User: What surface does this 69-residue minibinder cover on its target, an HTH crp-type domain-containing protein from Parabacteroides?

Target: MKAVKIIENESVALDYLGNAFIKIPRSIIDRLNSVRLVERQMARLHLCLFGLCYHTDGYVMLDNRKVYCRRGEYVGTQRRLAEVAGINPGSLSRLIDKMVKLQLISVTHIPGGSRIWVKGYAAFTWIQESKETQKNASNTNASAQMAEAERNMGGRSMQNPTNQPN

Starting binder: SKKSSKKKLKKAKKRLRKMAKNIRYMISVLGSVMASGLNPPGSPQYQNVKETYDFLKEMLAFIEELINS

Predicted structure:
């Protein structure tokens, strides 16, 4: 019964993509298919940022400085971001401005680059997590208070002692 | 009825083809992220993307099998 199996397995595939195993923001999926080039480019950039941002707090080397990078943040140049996303650099700044207006990201300019906060990453899971992990992730108030305190202390307490040459 | 089953099958295959297109696009983006070198292969963020990339490739193969069946 091929028709019944295909219909049943489509529902399973939708769960994997949308709910059960990968929680891609619906706004990304909807924009991937837009007739407008700007919206398709914005979806590509948004997905790149979700893939590039840190999953665990750490450090990025920027102009020979250790720069603290929190979970859900990209720290780096917008030029390099444009290269990864396959977007002309002139178009990137406009796309970034649109994403800020849409409340998808926040941008802070720092020496040698940008700090981009990817909104919603804290609750976002690329692969479905256990109920214990989801419960811990929903304790965002405590995590936000701790992250705010650490930001006020700078990067001193979050040094990465292990350096690997590229 | 046979007519109803044919319409449901065509609609399901159309939805599966659209899903496959979206998955191919996401695979392309995540591949660029991994190839960028911005996150070393040992990093948690690289591993998270790699796991997602590998899952999407498996899902794409599954969906393409369904479409062609």
């Amino acid at each position: 019964m091929k028709a019944v199996k295909i219909i049943e397995n489509e529902s399973v595939a939708l769960d994997y993509l949308g709910n059960a195993f990968i929680k891609i923001p619906r706004s990304i999926i909807d924009r991937l298919n837009s007739v407008r080039l700007v919206e398709r480019q914005m979806a590509r950039l948004h997905l790149c940022l979700f893939g590039l941002c840190y999953h665990t707090d750490g450090y990025v080397m920027l102009d020979n400085r250790k720069v603290y990078c929190r979970r859900g943040e990209y720290v780096g140049t917008q030029r390099r971001l444009a290269e990864v996303a396959g977007i002309n650099p002139g178009s990137l700044s406009r796309l970034i401005d649109k994403m800020v207006k849409l409340q998808l990201i926040s941008v802070t300019h720092i020496p040698g680059g940008s700090r981009i906060w990817v909104k919603g990453y804290a609750a976002f899971t690329w692969i479905q997590e256990s109920k214990e992990t989801q419960k811990n992730a929903s304790n965002t108030n405590a995590s936000a208070q701790m992250a705010e305190a650490e930001r006020n202390m700078g990067g001193r307490s979050m040094q990465n002692p292990t350096n690997q040459p590229n | 009825s046979k007519k109803s089953s044919k319409k449901k099958l065509k609609k399901a295959k159309k939805r599966l083809r659209k899903m496959a297109k979206n998955i191919r696009y996401m695979i392309s983006v995540l591949g660029s992220v991994m190839a960028s070198g911005l996150n070393p292969p040992g990093s948690p963020q690289y591993q998270n993307v790699k796991e997602t990339y590998d899952f999407l490739k498996e899902m794409l193969a599954f969906i393409e099998e369904l479409i062609n069946s």

Model: A largely helical, hydrophobic surface with polar patches. The binder's first helix runs from target Ala3 past Leu17, Leu32 and Cys48 to Val84. Its loop meets target Leu52, and its second helix returns along target Tyr54, Trp126 and Tyr16. Nothing here is measured in a lab: the structures are computed, and each effect is judged from the predicted interface.

User: Binder Val33 sits against target Cys48, Gly51 and Leu52. Does p.Val33Tyr leave binding unchanged?

Model: No, predicted binding goes down sharply. The variant cannot be placed reliably, probably because the target helix lies too close to admit a ring.

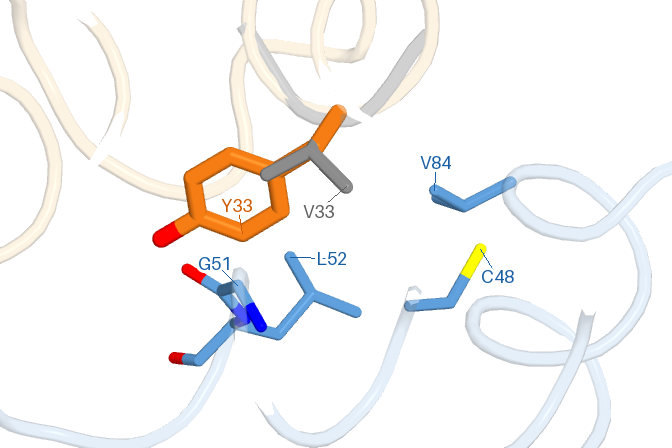
The p.Val33Tyr mutation overlaid on the earlier pose, with the old side chain gray, the new one orange and target Cys48, Gly51 and Leu52 blue. These views use one predicted model apiece and draw its polar contacts as dashes; the text follows the consensus of the predictions, so the two can differ.

User: Binder Ser32 only grazes target Arg44 and Val84. Does p.Ser32Ile reduce affinity?

Model: Yes, predicted affinity seems to decrease greatly, and the binding arrangement becomes uncertain. A branched hydrocarbon may suit this partly polar spot poorly.

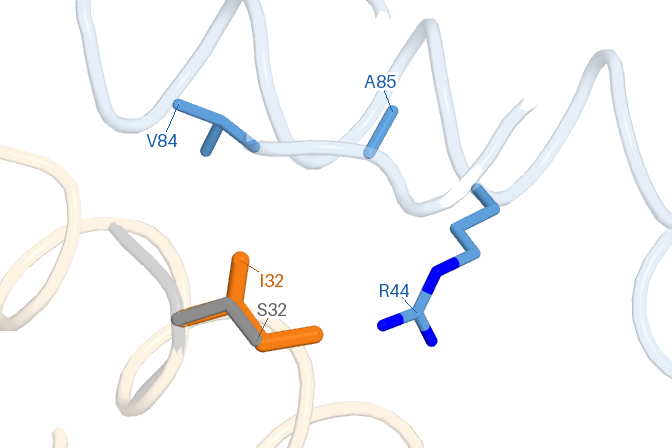
The p.Ser32Ile mutation on the earlier pose, with target Arg44, Val84 and Ala85.

User: Gln45, in the binder's second helix, rests on target Tyr54. Is p.Gln45Trp better, worse or the same for binding?

Model: Far worse, as predicted. No dependable complex emerges, perhaps because the rigid indole cannot follow the target loop as flexible glutamine does.

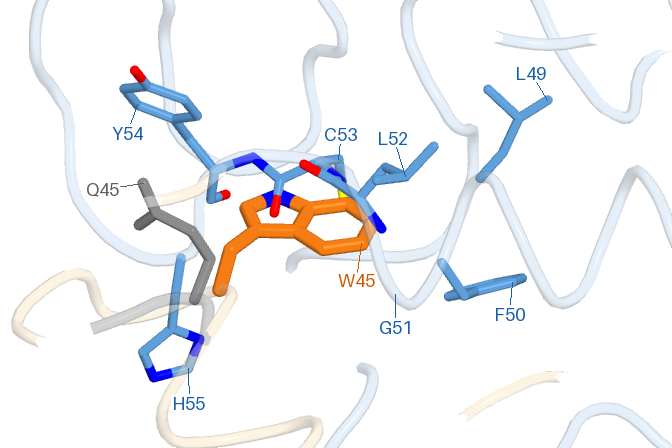
The p.Gln45Trp mutation on the earlier pose, with target Cys53, Tyr54 and His55.

User: Binder Val29 nestles among target Arg44, Leu47 and Cys48. Would p.Val29Tyr bind any differently?

Model: Yes, it is expected to bind much more weakly. Its placement is unresolved, but tyrosine plausibly overfills the space between the helices.

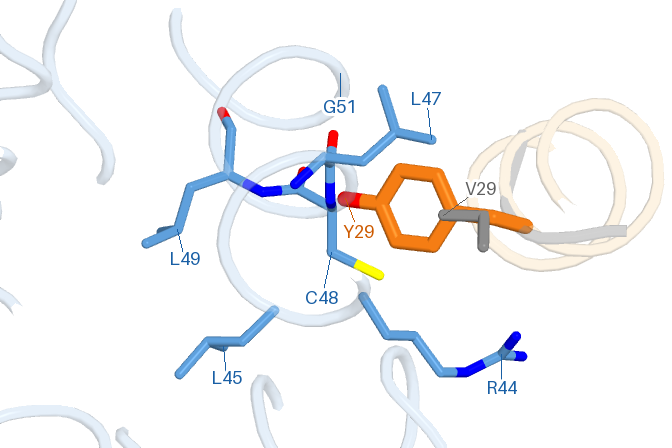
The p.Val29Tyr mutation on the earlier pose, with target Arg44, Leu47 and Cys48.

User: Does p.Val29Gln, replacing that same enclosed valine, leave affinity intact?

Model: No, computed affinity drops steeply, leaving no trustworthy contacts. Burying an amide is costly without hydrogen-bond partners, which may be lacking here.

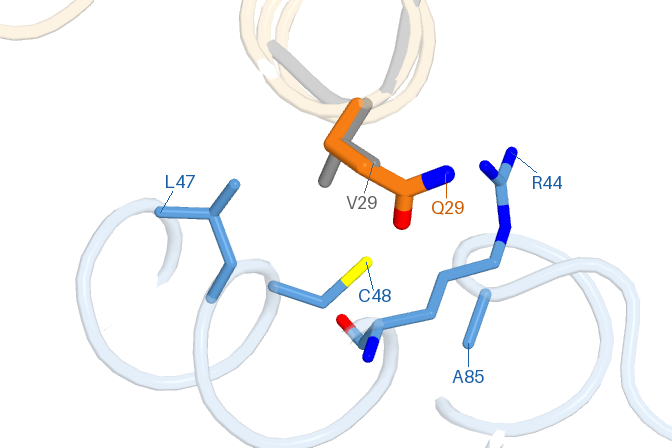
The p.Val29Gln mutation on the earlier pose, with target Arg44, Leu47 and Cys48.

User: Back at binder Gln45, beside target Tyr54, does p.Gln45Phe leave binding unchanged?

Model: No, modelled binding falls a long way, with no settled pose. Aromatic rings can stack, but phenylalanine may lack the shape and polarity this site needs.

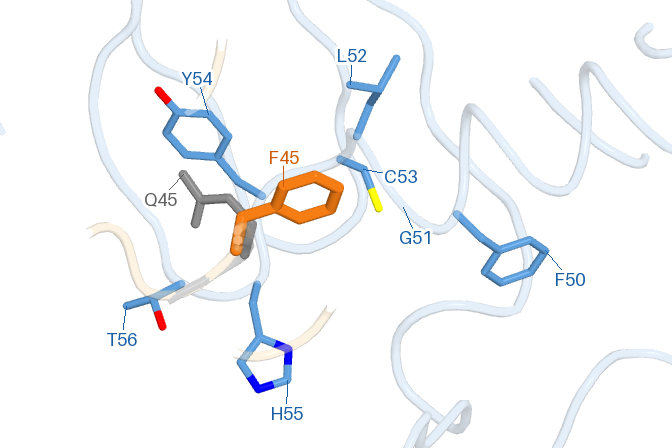
The p.Gln45Phe mutation on the earlier pose, with target Tyr54, His55 and Thr56.

User: Asn39, in the binder's loop, hydrogen-bonds to the backbone of target Leu52. Does p.Asn39Leu reduce affinity?

Model: Yes, predicted affinity seems to decrease, and the pose is doubtful. Leucine is similar in size, but its side chain cannot hydrogen-bond, so the loop probably loses an anchor.

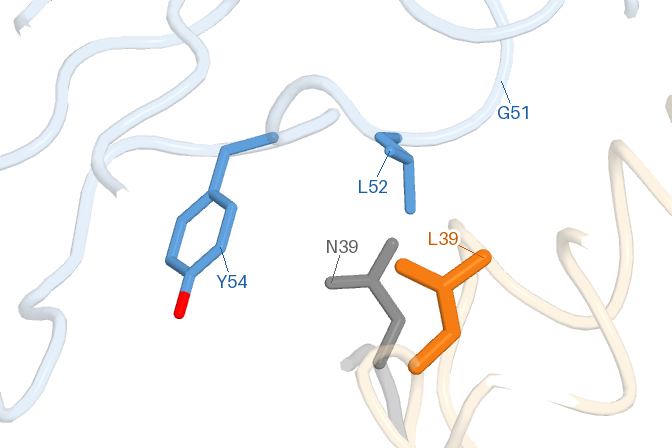
The p.Asn39Leu mutation, with target Gly51, Leu52 and Tyr54.

User: Ile23, in the binder's first helix, touches target Leu17. Is p.Ile23Lys better, worse or the same?

Model: Far worse in predicted binding, with no reliable placement. Lysine likely brings a charge into a hydrophobic contact where nothing compensates for it.

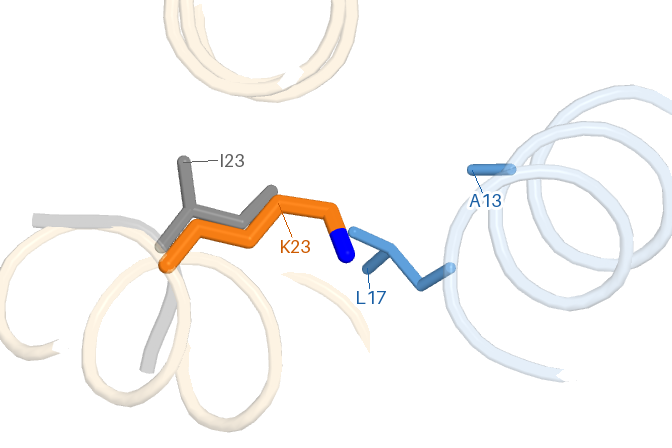
The p.Ile23Lys mutation on the earlier pose, with target Ala13 and Leu17.

User: Binder Ser36 touches target Val84, and its backbone hydrogen-bonds to target Arg80. Would p.Ser36Thr bind any differently?

Model: Yes, far more weakly in the prediction, which leaves the complex uncertain. Threonine keeps the hydroxyl, but its extra methyl may crowd the target or strain the end of the binder's helix.

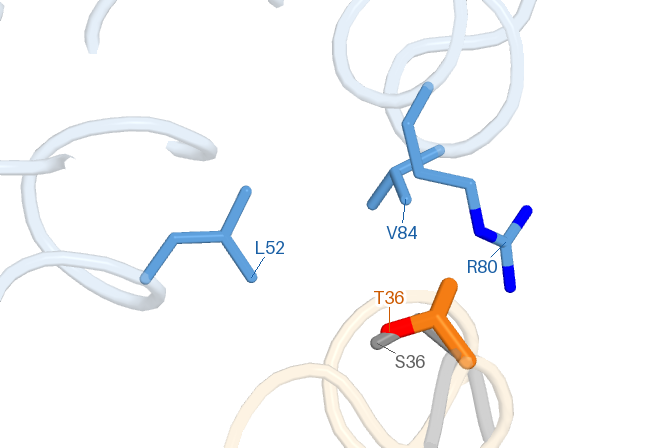
The p.Ser36Thr mutation on the earlier pose, with target Leu52, Arg80 and Val84.

User: Does p.Val33Leu, where the binder's valine meets target Cys48, Gly51 and Leu52, leave affinity intact?

Model: No, expected affinity drops heavily, and no convincing pose remains. Leucine is still hydrophobic, so size and shape seem to be the constraint.

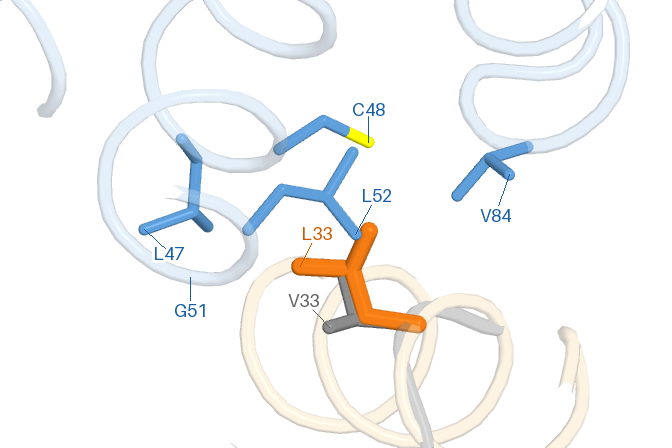
The p.Val33Leu mutation on the earlier pose, with target Cys48, Gly51 and Leu52.

User: At binder Val29, against target Arg44, Leu47 and Cys48, does p.Val29Phe leave binding unchanged?

Model: No, computed binding goes far down, without a clear arrangement. This suggests that a ring is too bulky here even without tyrosine's hydroxyl.

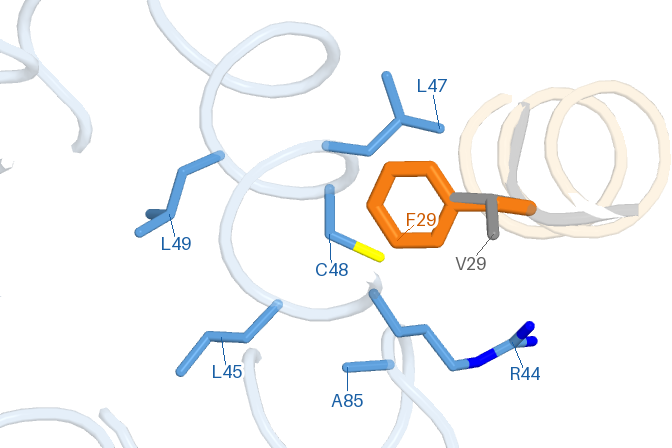
The p.Val29Phe mutation on the earlier pose, with target Arg44, Leu47 and Cys48.

User: Does p.Gln45Val, shortening the binder side chain that lies on target Tyr54, reduce affinity?

Model: Yes, modelled affinity seems to decrease sharply, and the contacts are unresolved. Excess bulk cannot explain this loss, so glutamine's reach or amide probably matters.

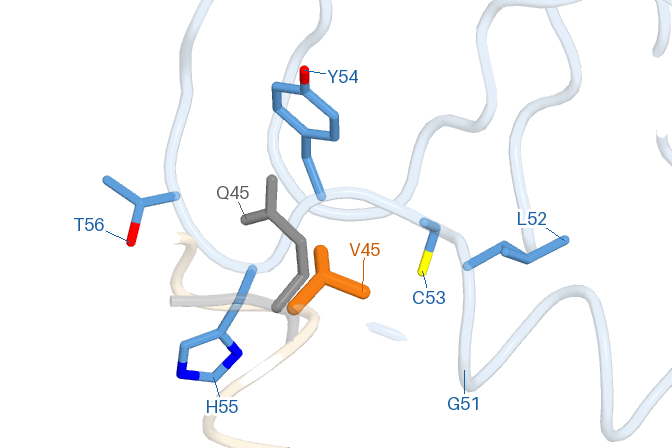
The p.Gln45Val mutation on the earlier pose, with target Cys53, Tyr54 and His55.

User: The working design is still the starting sequence, whose Asn22 hydrogen-bonds to target Asn33. Is p.Asn22Ile better, worse or the same?

Model: Far better in predicted binding, and it becomes the working design. Binder Ile22 gives up the hydrogen bond but fits against target Ile29, Leu32 and Asn33. Covering this largely hydrophobic patch probably outweighs a polar bond for which water competes. Isoleucine also tends to suit a helix better than asparagine does.

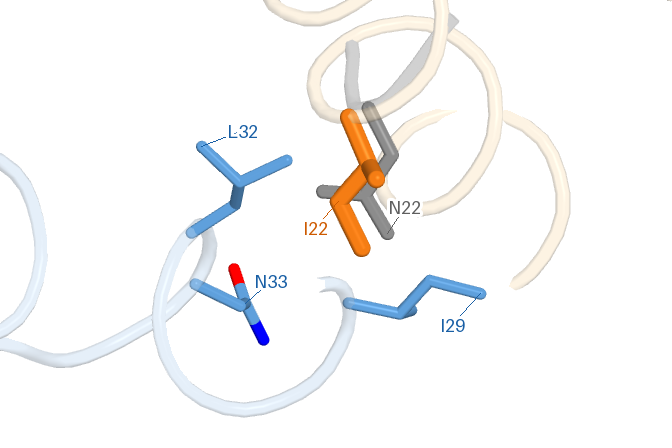
The p.Asn22Ile mutation, with target Ile29, Leu32 and Asn33.

User: In this working design, binder Tyr25 leans on target Leu32. Would p.Tyr25Glu bind any differently?

Model: Yes, it is predicted to bind more strongly, and the mutation is carried forward. Binder Glu25 still touches target Leu32 and forms a salt bridge with target Arg44. Its methylene groups likely preserve enough packing while its carboxylate complements the positive charge.

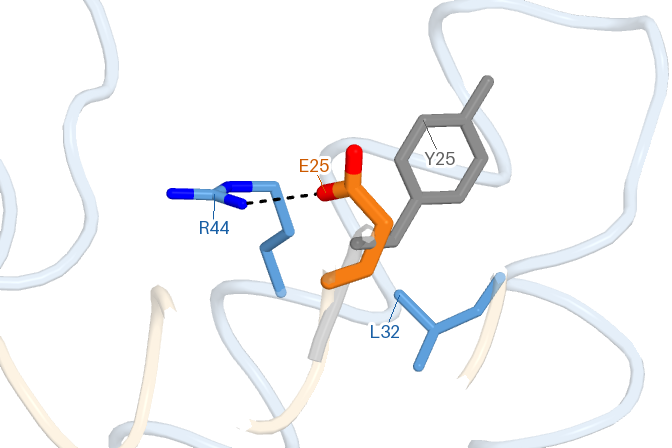
The p.Tyr25Glu mutation, with target Leu32 and Arg44.

User: Binder Ser32 now contacts target Val84 and hydrogen-bonds to its backbone. Does p.Ser32Asn leave affinity intact?

Model: Yes, predicted affinity is essentially intact. Asparagine makes both interactions, suggesting that either small polar side chain serves. The working design keeps serine.

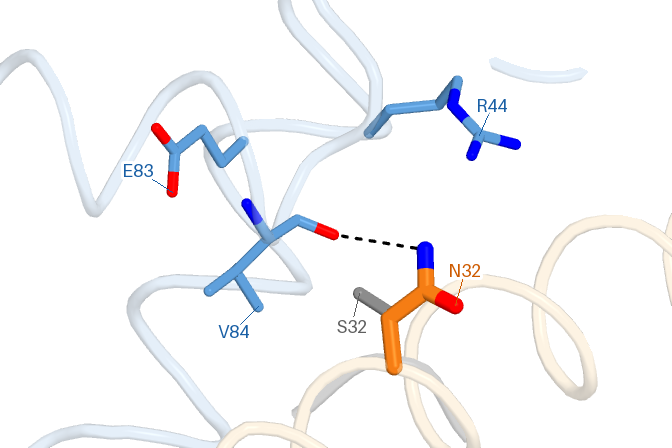
The p.Ser32Asn mutation, with target Arg44, Glu83 and Val84.

User: Binder Gln45 lies on target Tyr54 and now hydrogen-bonds to the backbone of target His55. Does p.Gln45Asp leave binding unchanged?

Model: No, computed binding goes down greatly, so glutamine stays. Aspartate retains both interactions and also presses against target His55, but its neighbours suffer. Binder Asn39 loses its bond to the target Leu52 backbone, while target His55 loses its contact with binder Pro44 and its bond to binder Asn48.

A new hydrogen bond from binder Lys21 to target Asn33 and a contact from binder Thr52 to target Ile22 apparently do not compensate. The shorter, charged side chain may reach the target loop only by disturbing the surrounding fit.

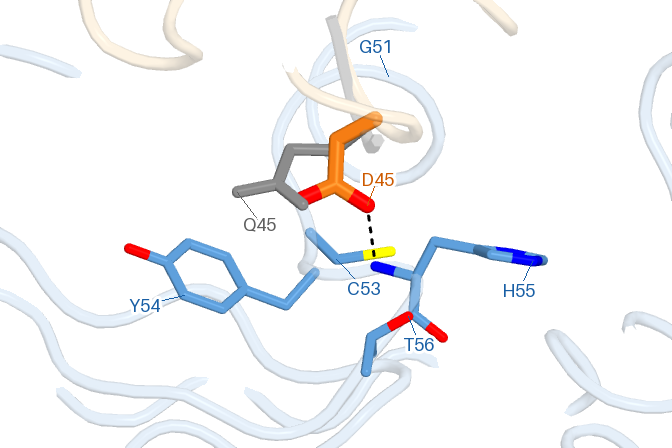
The p.Gln45Asp mutation, with target Tyr54, His55 and Thr56.

User: Binder Asn48 hydrogen-bonds to target His55 and touches target Trp126. Does p.Asn48His reduce affinity?

Model: Yes, predicted affinity seems to decrease, and asparagine is retained. Histidine preserves both interactions and adds packing against target His55, so the contacts do not explain the loss.

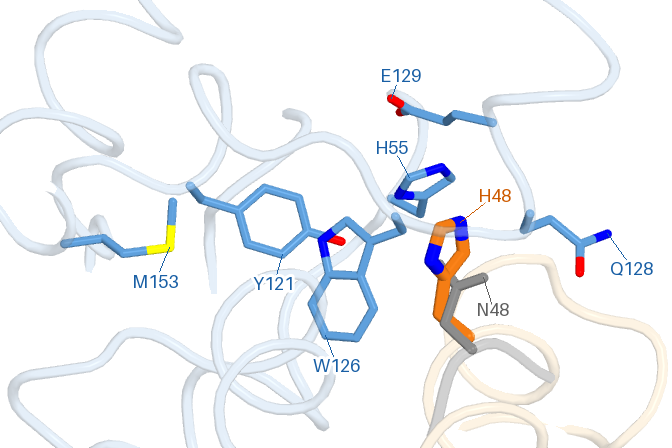
The p.Asn48His mutation, with target His55, Tyr121 and Trp126.

User: Glu51, in the binder's second helix, touches target Gln128. Is p.Glu51Lys better, worse or the same as the working design?

Model: About the same in predicted binding, so it is not adopted. Lysine finds no consistent partner and the binder shifts, suggesting that the original contact contributes little.

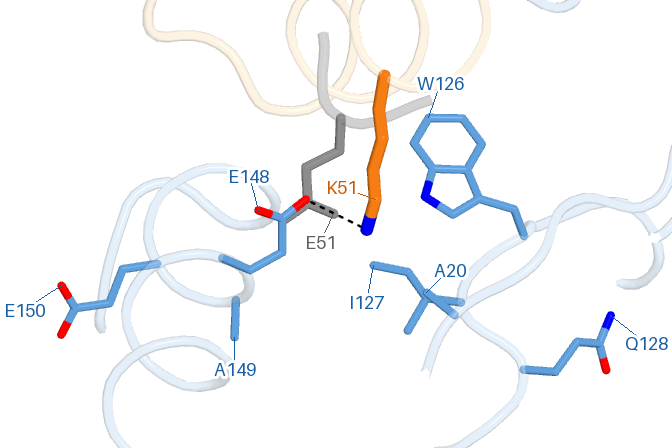
The p.Glu51Lys mutation, with target Trp126, Ile127 and Gln128.

User: Binder Val29 still sits among target Arg44, Leu47 and Cys48. Does p.Val29Glu leave affinity intact?

Model: No, modelled affinity drops severely, and valine stays. The variant has no dependable pose. Despite the nearby target arginine, this site is probably too enclosed for a carboxylate.

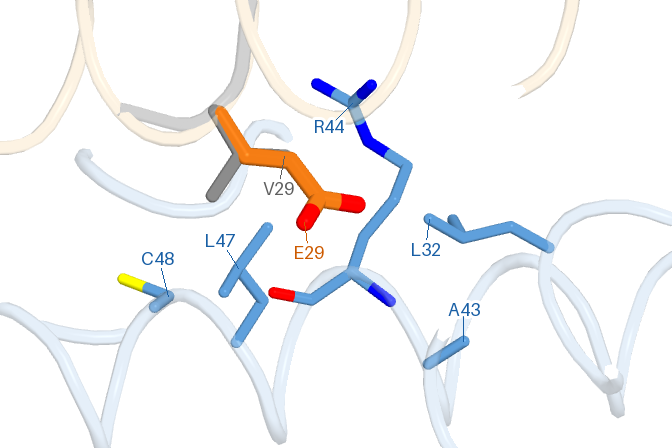
The p.Val29Glu mutation on the earlier pose, with target Arg44, Leu47 and Cys48.

User: Which design ranks highest overall?

Model: The p.Asn22Ile+p.Tyr25Glu variant, whose interface is confidently modelled and whose predicted binding is far better than the starting binder's.

Its sequence: SKKSSKKKLKKAKKRLRKMAKIIREMISVLGSVMASGLNPPGSPQYQNVKETYDFLKEMLAFIEELINS

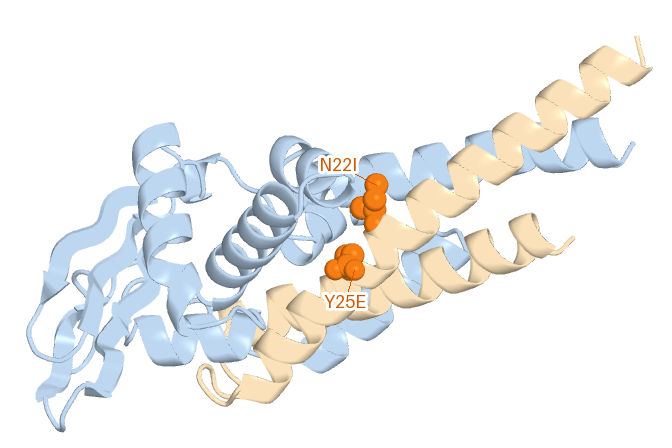
The whole final complex, with the target pale blue, the binder pale orange and the p.Asn22Ile+p.Tyr25Glu side chains as orange spheres.

User: What does this target want from a binder?

Model: The predictions favor a closely fitted hydrophobic face on the first helix. That means compact valines at binder positions 29 and 33 against the target helix around Cys48, and isoleucine at binder position 22 over target Ile29 and Leu32. Binder position 23 does better with isoleucine than lysine. Negative charge suits binder position 25, where glutamate reaches target Arg44.

Around that core, they favor polar side chains of particular sizes: serine or asparagine at binder position 32 and serine at 36, both beside target Val84, then binder Asn39, Gln45 and Asn48 for hydrogen bonds to target Leu52 and His55. Binder Met19, Met26, Phe55 and Met59 supply further modelled packing, though no variant tests them, and binder position 51 accepts either charge.

The predictions argue against larger side chains at binder positions 29, 33, 36 and 48, polar or charged ones at 29, hydrophobic replacements at 32 and 39, and aromatic or shorter substitutes for binder Gln45.